The starting design is an antibody Fv modelled against a putative low-complexity protein from Cyanophyceae.

Target: MDVKELVDRYAAGDRTFSEIDLSKADLQQVDLSQCNFNGANLSGCDLRGADLRQASLAEANLSWANLEGAHLLEASLNGANLEGANLNKALLDGANLFGANLTRADLRGADLKMADLTEADLSFANLDGANLWGAYLTGTKVKYAIGLQTVNPPDDESE

Starting design: VH: QVQLKESGPDLVQPSQTLSLTCTVSGFSLTKYIVHWVRQPPGKGLEWVGTLYRRGRARYNSALKSRLSISRDTSKNQVFLKLSSLETEDTAMYYCTRLGGGSEGSNYFDYWGQGTSVTVSS VL: DIQMTQTTSSLSASLGDRVTFSCRASQDINKFLNWYQQKPDGTVKLLIFYASKLASGVPSRFSGSGSGTDYSLTIANLEQEDFATYFCQQSSSYPLTFGSGTKLEIK

Predicted structure:
């Protein structure tokens, strides 16, 4: 499948794209909200500013994808491979990242408010400036992660 | 006005199945993780199990073979079923919500008042 | 599994005293350590999270400290309502585990 076919099918109301291969595709600012990309190969894709709100990306391959500023509000990314992905300033409010591989991911300035990172792997990830308010991090691997302790500056009066 | 309230029988017999309900209000079960925690008389708190936001459960390994945790999101209810009851299952049972602060830590921010269960003859 | 140890089962103190509760984890929990108060009627509330952060509505006479495996809760200027049981709990990994609790009794 190529990008033109994807966009045409989306415009026709199709939301089912599980297990497709769109590796290295240019998907900048494309509206893909509520799509099912479960198990899809999106490795190395350019997804900057793409709308993936409420998309299902369970176990998708997003390794080394560029998701800078992508809209991922309440997206399902459980078990997804996000190794080395650029998530700088990505909007992940309420996203399901349960068990996701975020090793080496760039999460600087990401909005992870209320995200579920339970049992995710953040080894070598950069979280500087990320918003983790309300996020679930129990069981998360954090070996050599940068900025986790500085993500939430020591403001004892945060109300 | 976040609230959790446990309900169920206060006296059950060995070998029967315990059925408890946690009724929640002020938050959505699809947005928050809920736990069951119990306290045997004169003892400490013991984690029983977890209900994740997507409805899957995780169980204390010592109870796993006898334990089921489920929900009905339309009724704002979480259920605990513990089969093959033993007198050692006598405890105060709590449901509690797992929250998080801006530093990424998790903690039980709201608790039910607890419901007392006695497993006896 | 991470074991949480509170070696002192009870403390006795008078109104106005300063008391410290200790809690030790069997491995480094990276300050993912919470403290709870359990009143005699069984009600439980959060006091401290992330080792040292005060929960909303908790008086400033409560404080927490520690890192790695060793943590403490301190109550300054004890008041009548502070006579309760205090539990630590780790949230670093599942299974979530609690200390056995320390009961604070009036002397």

Numbering runs sequentially along each chain; binder residues are marked VH or VL, and unmarked ones are the target's. The Fv sits on target loops. VH Ile33, Leu98 and Asn106 surround Tyr136, VH Tyr52 rests against Phe98 and Thr118, and VH Arg58 pairs with Glu119. The third VL loop meets Thr138 and Gly139.

All structures and outcomes are computed, not measured, with each effect coming from a comparison of predicted interfaces. Every step alters the parent, the best design so far.

## Step 1

VH Ile33 and Leu98 lie against Tyr136, and VH Ser102 against Trp133. What follows from swapping VH isoleucine 33 to histidine, leucine 98 to phenylalanine and serine 102 to proline?

Prediction: The variant outperforms the parent in silico and replaces it. All three positions keep their partners, VH Phe98 also reaches Thr138, and VH Gly101 gains a backbone hydrogen bond to Gly134. Proline may steady the loop, though no swap is isolated.

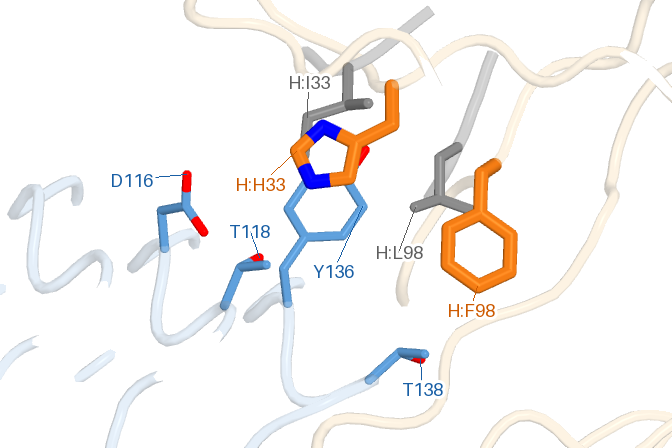
VH Ile33 to histidine and Leu98 to phenylalanine near Tyr136 and Thr138, with old side chains gray, new ones orange and target residues blue. Dashes in these pictures mark polar contacts in a single prediction; some don't hold up in repeat predictions, and the text doesn't count them.

## Step 2

VH Tyr52 contacts Phe98 and Thr118, VH Phe98 contacts Tyr136 and Thr138, and VH Gly100 grazes Gly134. How do VH tyrosine 52 to phenylalanine, phenylalanine 98 to leucine and glycine 100 to arginine fare?

Prediction: Binding is predicted to be tighter, making this the new parent. VH Phe52 keeps both partners, while VH Leu98 holds only Tyr136. VH Arg100 lies along Met114, Gly134 and Tyr136, hydrogen bonding to the Met114 and Gly134 backbones. Its long, hydrogen-donating side chain plausibly contributes.

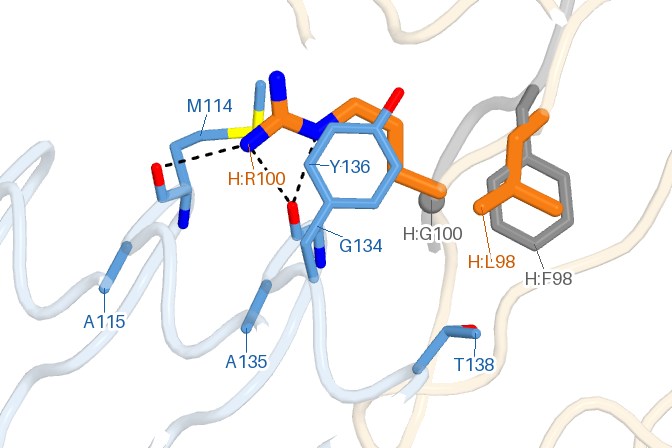
VH Gly100 to arginine and Phe98 to leucine, with Met114, Gly134 and Tyr136.

## Step 3

VH Gly104 forms a backbone hydrogen bond with Leu132; VH Ser105 skims Ala135, and VL Ser93 skims Gly139. What about VH glycine 104 to serine, VH serine 105 to threonine and VL serine 93 to lysine?

Prediction: The design underperforms heavily in silico. VH Ser104 touches Leu132 without the hydrogen bond, VH Thr105 has no lasting partner, and VL Lys93 stays peripheral. The loop may need glycine's backbone freedom.

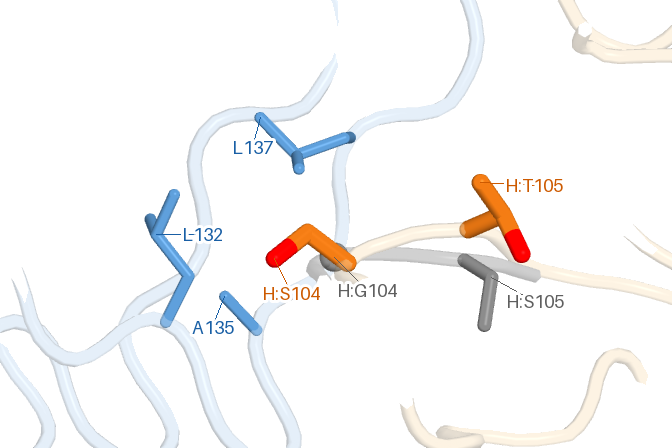
VH Gly104 to serine and Ser105 to threonine, near Leu132 and Ala135.

## Step 4

VH Arg100 bonds to Met114 and Gly134, VH Gly104 to Leu132, and VL Tyr94 rests on Thr138 and Gly139. What comes of VH arginine 100 to tyrosine, VH glycine 104 to phenylalanine and VL tyrosine 94 to glutamine?

Prediction: Much weaker binding is expected. The complex cannot be modelled reliably, so contacts offer no explanation.

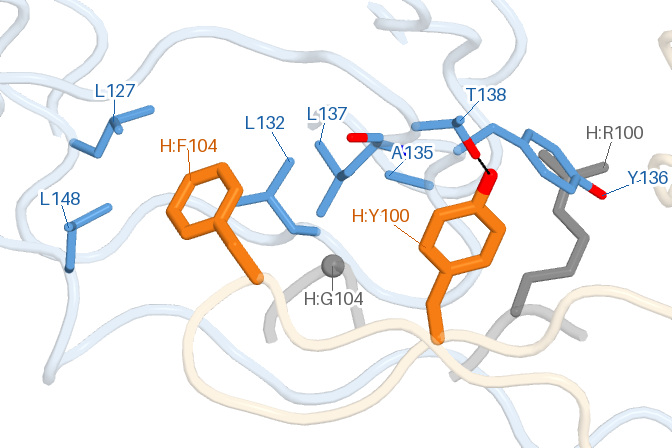
VH Arg100 to tyrosine and Gly104 to phenylalanine, with Leu132, Tyr136 and Leu137.

## Step 5

VH Arg58 forms a salt bridge with Glu119, and the VL Ser91 backbone bonds to Thr138. How do VH arginine 58 to lysine and VL serine 91 to leucine compare?

Prediction: This pair outperforms the parent in silico and is carried forward. Lysine preserves the salt bridge. VL Leu91 nestles against Thr138 and takes over the Gly139 backbone bond from VL Ser92, while VL Phe32 gains Val142. Closer nonpolar packing may help.

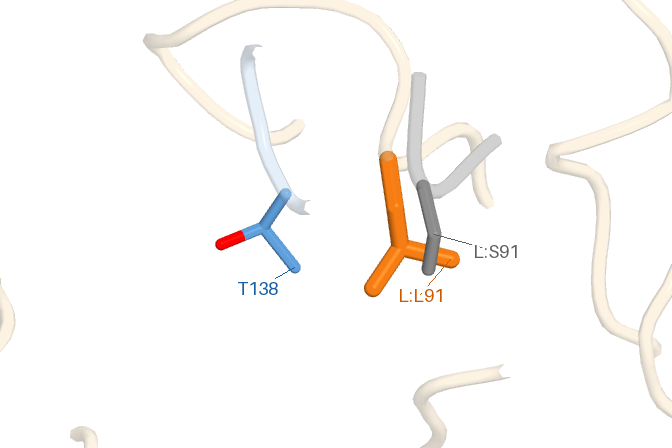
VL Ser91 to leucine beside Thr138.

## Step 6

VH Phe52 contacts Phe98 and Thr118, VH Glu103 brushes Gln149 and its surroundings, and VL Tyr94 spans Thr118, Glu119, Thr138 and Gly139. What happens with VH phenylalanine 52 to glutamine, VH glutamate 103 to arginine and VL tyrosine 94 to arginine?

Prediction: The variant is predicted to bind far more weakly. VH Arg103 bonds to Leu148, Gln149 and Asn152, and VL Arg94 pairs with Glu119. But VL Arg94 leaves both threonines, and VH Gln52 hardly reaches its partners. New polar contacts apparently cannot replace the aromatic packing.

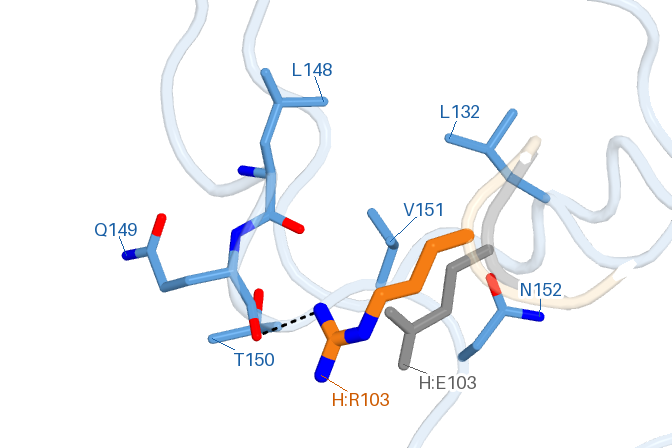
VH Glu103 to arginine, with Leu148, Gln149 and Asn152.

## Step 7

VH Arg56 leans on Phe98, VH Gly104 bonds to Leu132, and VH Asn106 bonds to the Ala135, Leu137 and Thr138 backbones. What do VH arginine 56 to lysine, glycine 104 to phenylalanine and asparagine 106 to valine do?

Prediction: In silico, they underperform by a wide margin. VH Lys56 loses Phe98. VH Phe104 touches Leu132, Leu137 and Val151, and VH Val106 touches Leu137 and Thr138, but neither retains its hydrogen bonding, which probably outweighs the nonpolar gains.

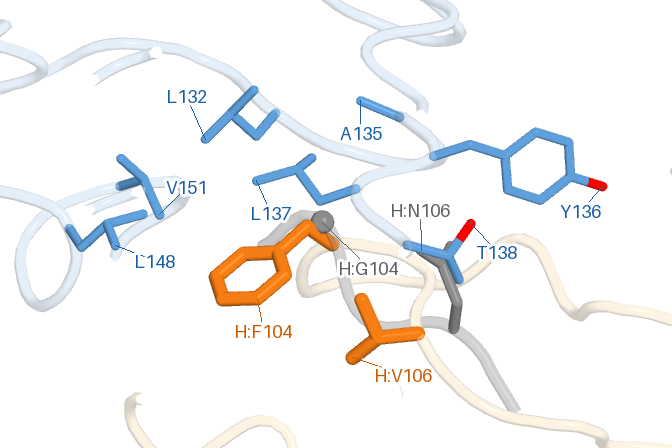
VH Gly104 to phenylalanine and Asn106 to valine, with Leu132, Leu137 and Thr138.

## Step 8

VH Gly101 bonds backbone to backbone with Gly134, and VL Ser92 grazes Gly139 and Thr140. What results from VH glycine 101 to aspartate and VL serine 92 to tyrosine?

Prediction: Modelled binding is far weaker, with no dependable placement of the Fv. A side chain at VH 101 may disturb the loop's close approach, though contacts cannot confirm this.

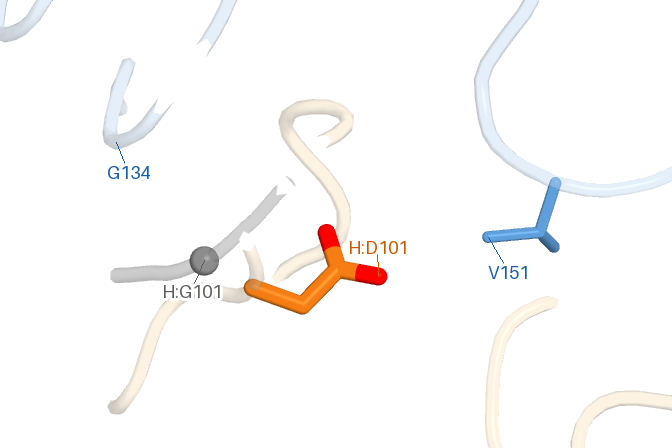
VH Gly101 to aspartate, with Gly134 and Val151.

## Step 9

VH Gly101 bonds to Gly134, and VH Pro102 brushes Trp133. How does the design respond to VH glycine 101 to tyrosine and proline 102 to serine?

Prediction: It underperforms sharply in silico. VH Tyr101 keeps Gly134 and adds Leu132, Ala135 and Leu137, while VH Ser102 contacts Trp133 and Asn152. However, VH Arg100, Gly104 and Asn106 lose bonds to Met114, Leu132 and Thr138 respectively, suggesting a displaced loop.

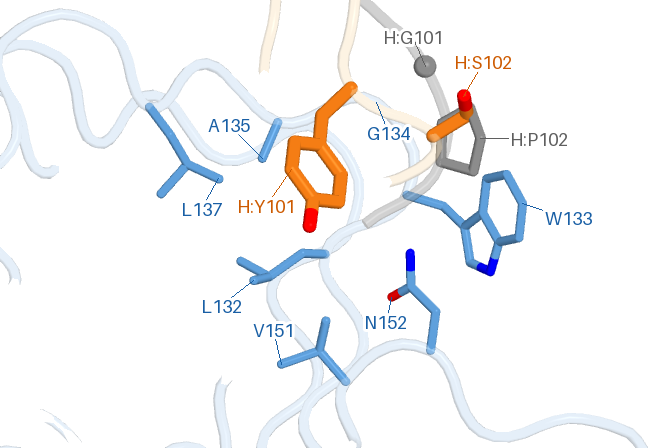
VH Gly101 to tyrosine and Pro102 to serine, with Leu132, Trp133 and Gly134.

## Step 10

VL Leu91 contacts Thr138 and Gly139, while VL Ser92 and Ser93 skim Gly139. What about VL leucine 91 to valine, serine 92 to threonine and serine 93 to glutamate?

Prediction: The variant roughly matches the parent in silico, and the parent stays. VL Val91 and Thr92 make backbone bonds to Thr138 and Gly139, and VL Glu93 remains peripheral. New VH contacts with Asn96, Trp133 and Tyr136 may offset lost VL packing at Val142 and Glu119.

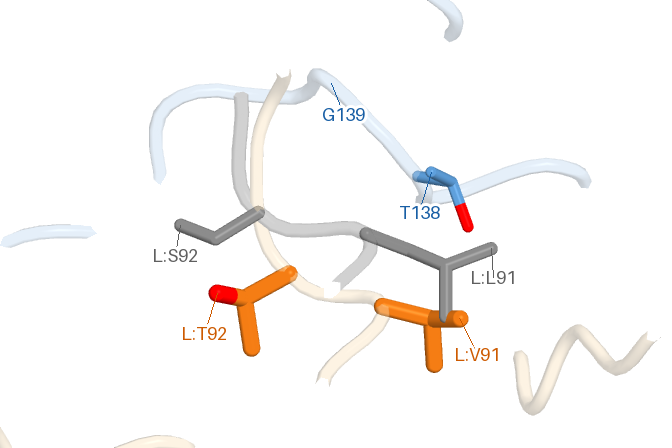
VL Leu91 to valine and Ser92 to threonine, beside Thr138 and Gly139.

## Step 11

VH Gly99 grazes Tyr136, VH Arg100 bonds to Met114 and Gly134, and VH Pro102 brushes Trp133. What follows from VH glycine 99 to aspartate, arginine 100 to threonine and proline 102 to lysine?

Prediction: Predicted binding weakens greatly. VH Asp99 finds no stable partner, VH Lys102 only skims Trp133, and VH Thr100 keeps Gly134 but misses Met114. VH His33 and Leu98 lose their Tyr136 hydrogen bonds, so the disruption seems to spread.

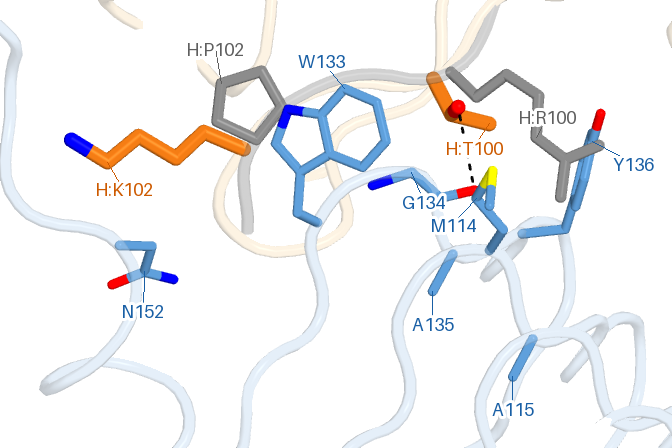
VH Arg100 to threonine and Pro102 to lysine, with Met114, Trp133 and Gly134.

## Step 12

VH Arg100 and Gly101 both bond to Gly134, and VL Tyr94 to Thr138. How do VH arginine 100 to glutamate, VH glycine 101 to leucine and VL tyrosine 94 to phenylalanine fare?

Prediction: The design is expected to bind much more weakly, and its pose is uncertain. Glutamate cannot donate hydrogen bonds to backbone carbonyls, and phenylalanine lacks tyrosine's hydroxyl; either could contribute, as could the lost glycine.

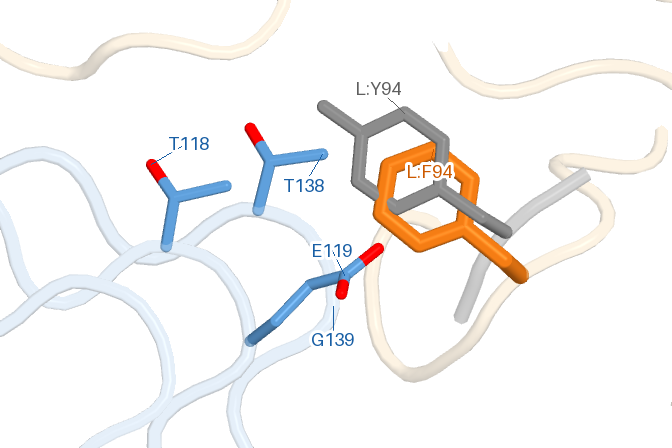
VL Tyr94 to phenylalanine, with Glu119 and Thr138.

## Step 13

VH His33 holds Tyr136, and VH Lys58 pairs with Glu119. What if VH histidine 33 to isoleucine and lysine 58 to arginine restore the starting residues?

Prediction: The pair underperforms in silico. Both interactions survive, and VH Arg53 even gains Asp116 and Tyr136, so the contacts do not explain the decline.

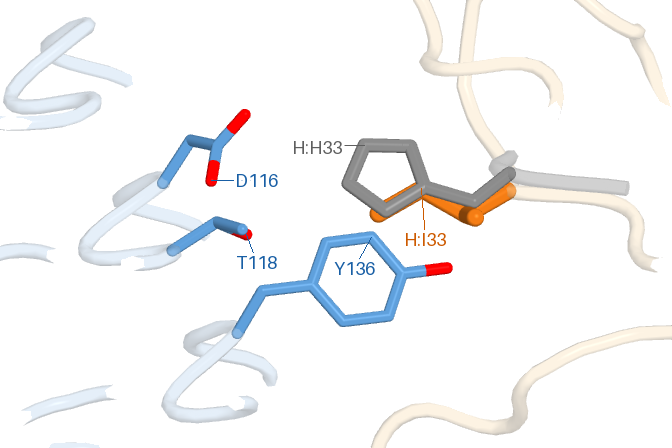
VH His33 to isoleucine, near Asp116, Thr118 and Tyr136.

## Step 14

VH Gly99 grazes Tyr136, VH Asn106 bonds to Ala135, Leu137 and Thr138, and VL Phe32 rests on Val142. What comes of VH glycine 99 to arginine, VH asparagine 106 to threonine and VL phenylalanine 32 to tyrosine?

Prediction: Computed binding is far weaker, and no trustworthy pose emerges. Threonine may be unable to reproduce the asparagine amide's bonding, but the cause is unresolved.

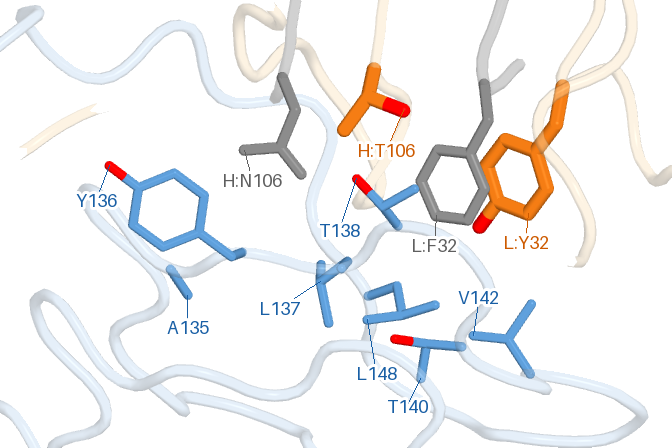
VH Asn106 to threonine and VL Phe32 to tyrosine, with Leu137, Thr138 and Val142.

## Step 15

VH Lys58 pairs with Glu119, VH Gly101 bonds to Gly134, and VL Asn30 touches Val142. What happens with VH lysine 58 to histidine, VH glycine 101 to asparagine and VL asparagine 30 to glutamate?

Prediction: The variant is predicted to bind more weakly. VL Glu30 keeps Val142, but the shorter, mostly neutral VH His58 gives up the salt bridge. VH Asn101, Gly104 and Asn106 lose bonds to Gly134, Leu132 and Thr138 respectively. These losses probably add up.

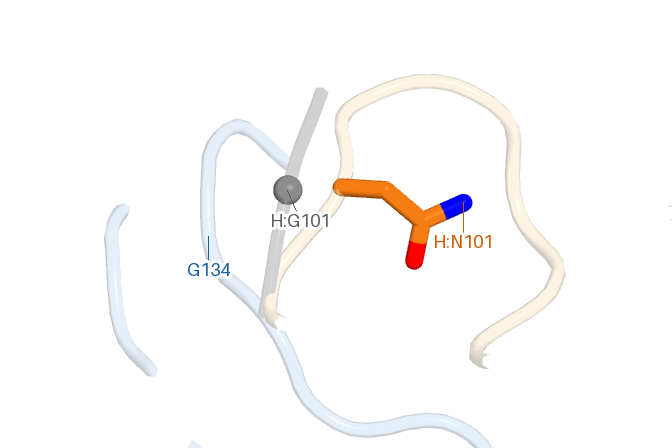
VH Gly101 to asparagine beside Gly134.

## Step 16

VH His33 holds Tyr136, VH Gly101 bonds to Gly134, and VL Leu91 contacts Thr138 and Gly139. What do VH histidine 33 to isoleucine, VH glycine 101 to leucine and VL leucine 91 to glutamine do?

Prediction: Together they underperform severely in silico, leaving the binding arrangement undetermined. Every variant replacing VH Gly101 falls behind, which makes that swap a suspect, although it is never tested alone.

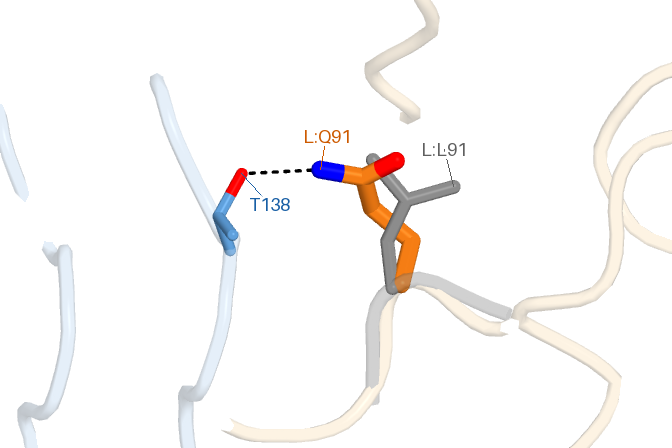
VL Leu91 to glutamine beside Thr138.

## What the target wants

The best design comes from step 5 and far outperforms the start in silico, with a confidently modelled interface. It carries VH His33, Phe52, Lys58, Arg100 and Pro102, plus VL Leu91.

Final design: VH: QVQLKESGPDLVQPSQTLSLTCTVSGFSLTKYHVHWVRQPPGKGLEWVGTLFRRGRAKYNSALKSRLSISRDTSKNQVFLKLSSLETEDTAMYYCTRLGRGPEGSNYFDYWGQGTSVTVSS VL: DIQMTQTTSSLSASLGDRVTFSCRASQDINKFLNWYQQKPDGTVKLLIFYASKLASGVPSRFSGSGSGTDYSLTIANLEQEDFATYFCQQLSSYPLTFGSGTKLEIK

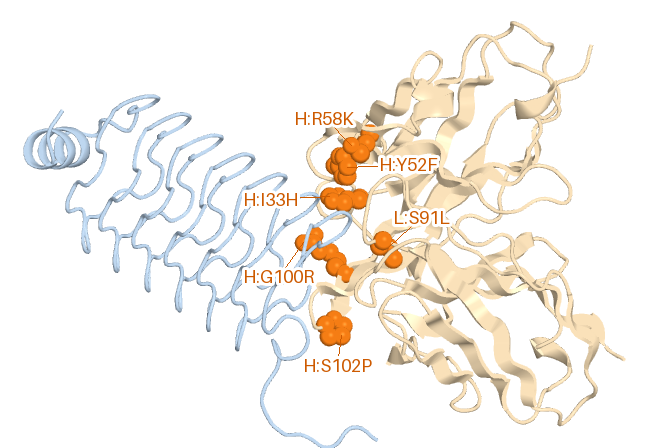
The whole final complex, with the target pale blue, the binder pale orange and side chains that differ from the start as orange spheres.

Because swaps come in groups, individual preferences are inferences. The predictions favor a binder that hydrogen bonds to the exposed backbone from Leu132 to Gly139, using long VH Arg100, the amide of VH Asn106, and glycines at VH 101 and 104. They favor enclosing Tyr136 with VH His33, Leu98 and Arg100, an aromatic VH 52 against Phe98 and Thr118, and a positive VH 58 facing Glu119. Around Thr138, they favor VL Tyr94 and a nonpolar VL 91, with VL 92 and 93 tolerating some change.

They disfavor adding side chains at VH 99, 101 or 104, replacing VH Arg100 or Asn106, and trading backbone hydrogen bonds or aromatic packing for new contacts at the rim.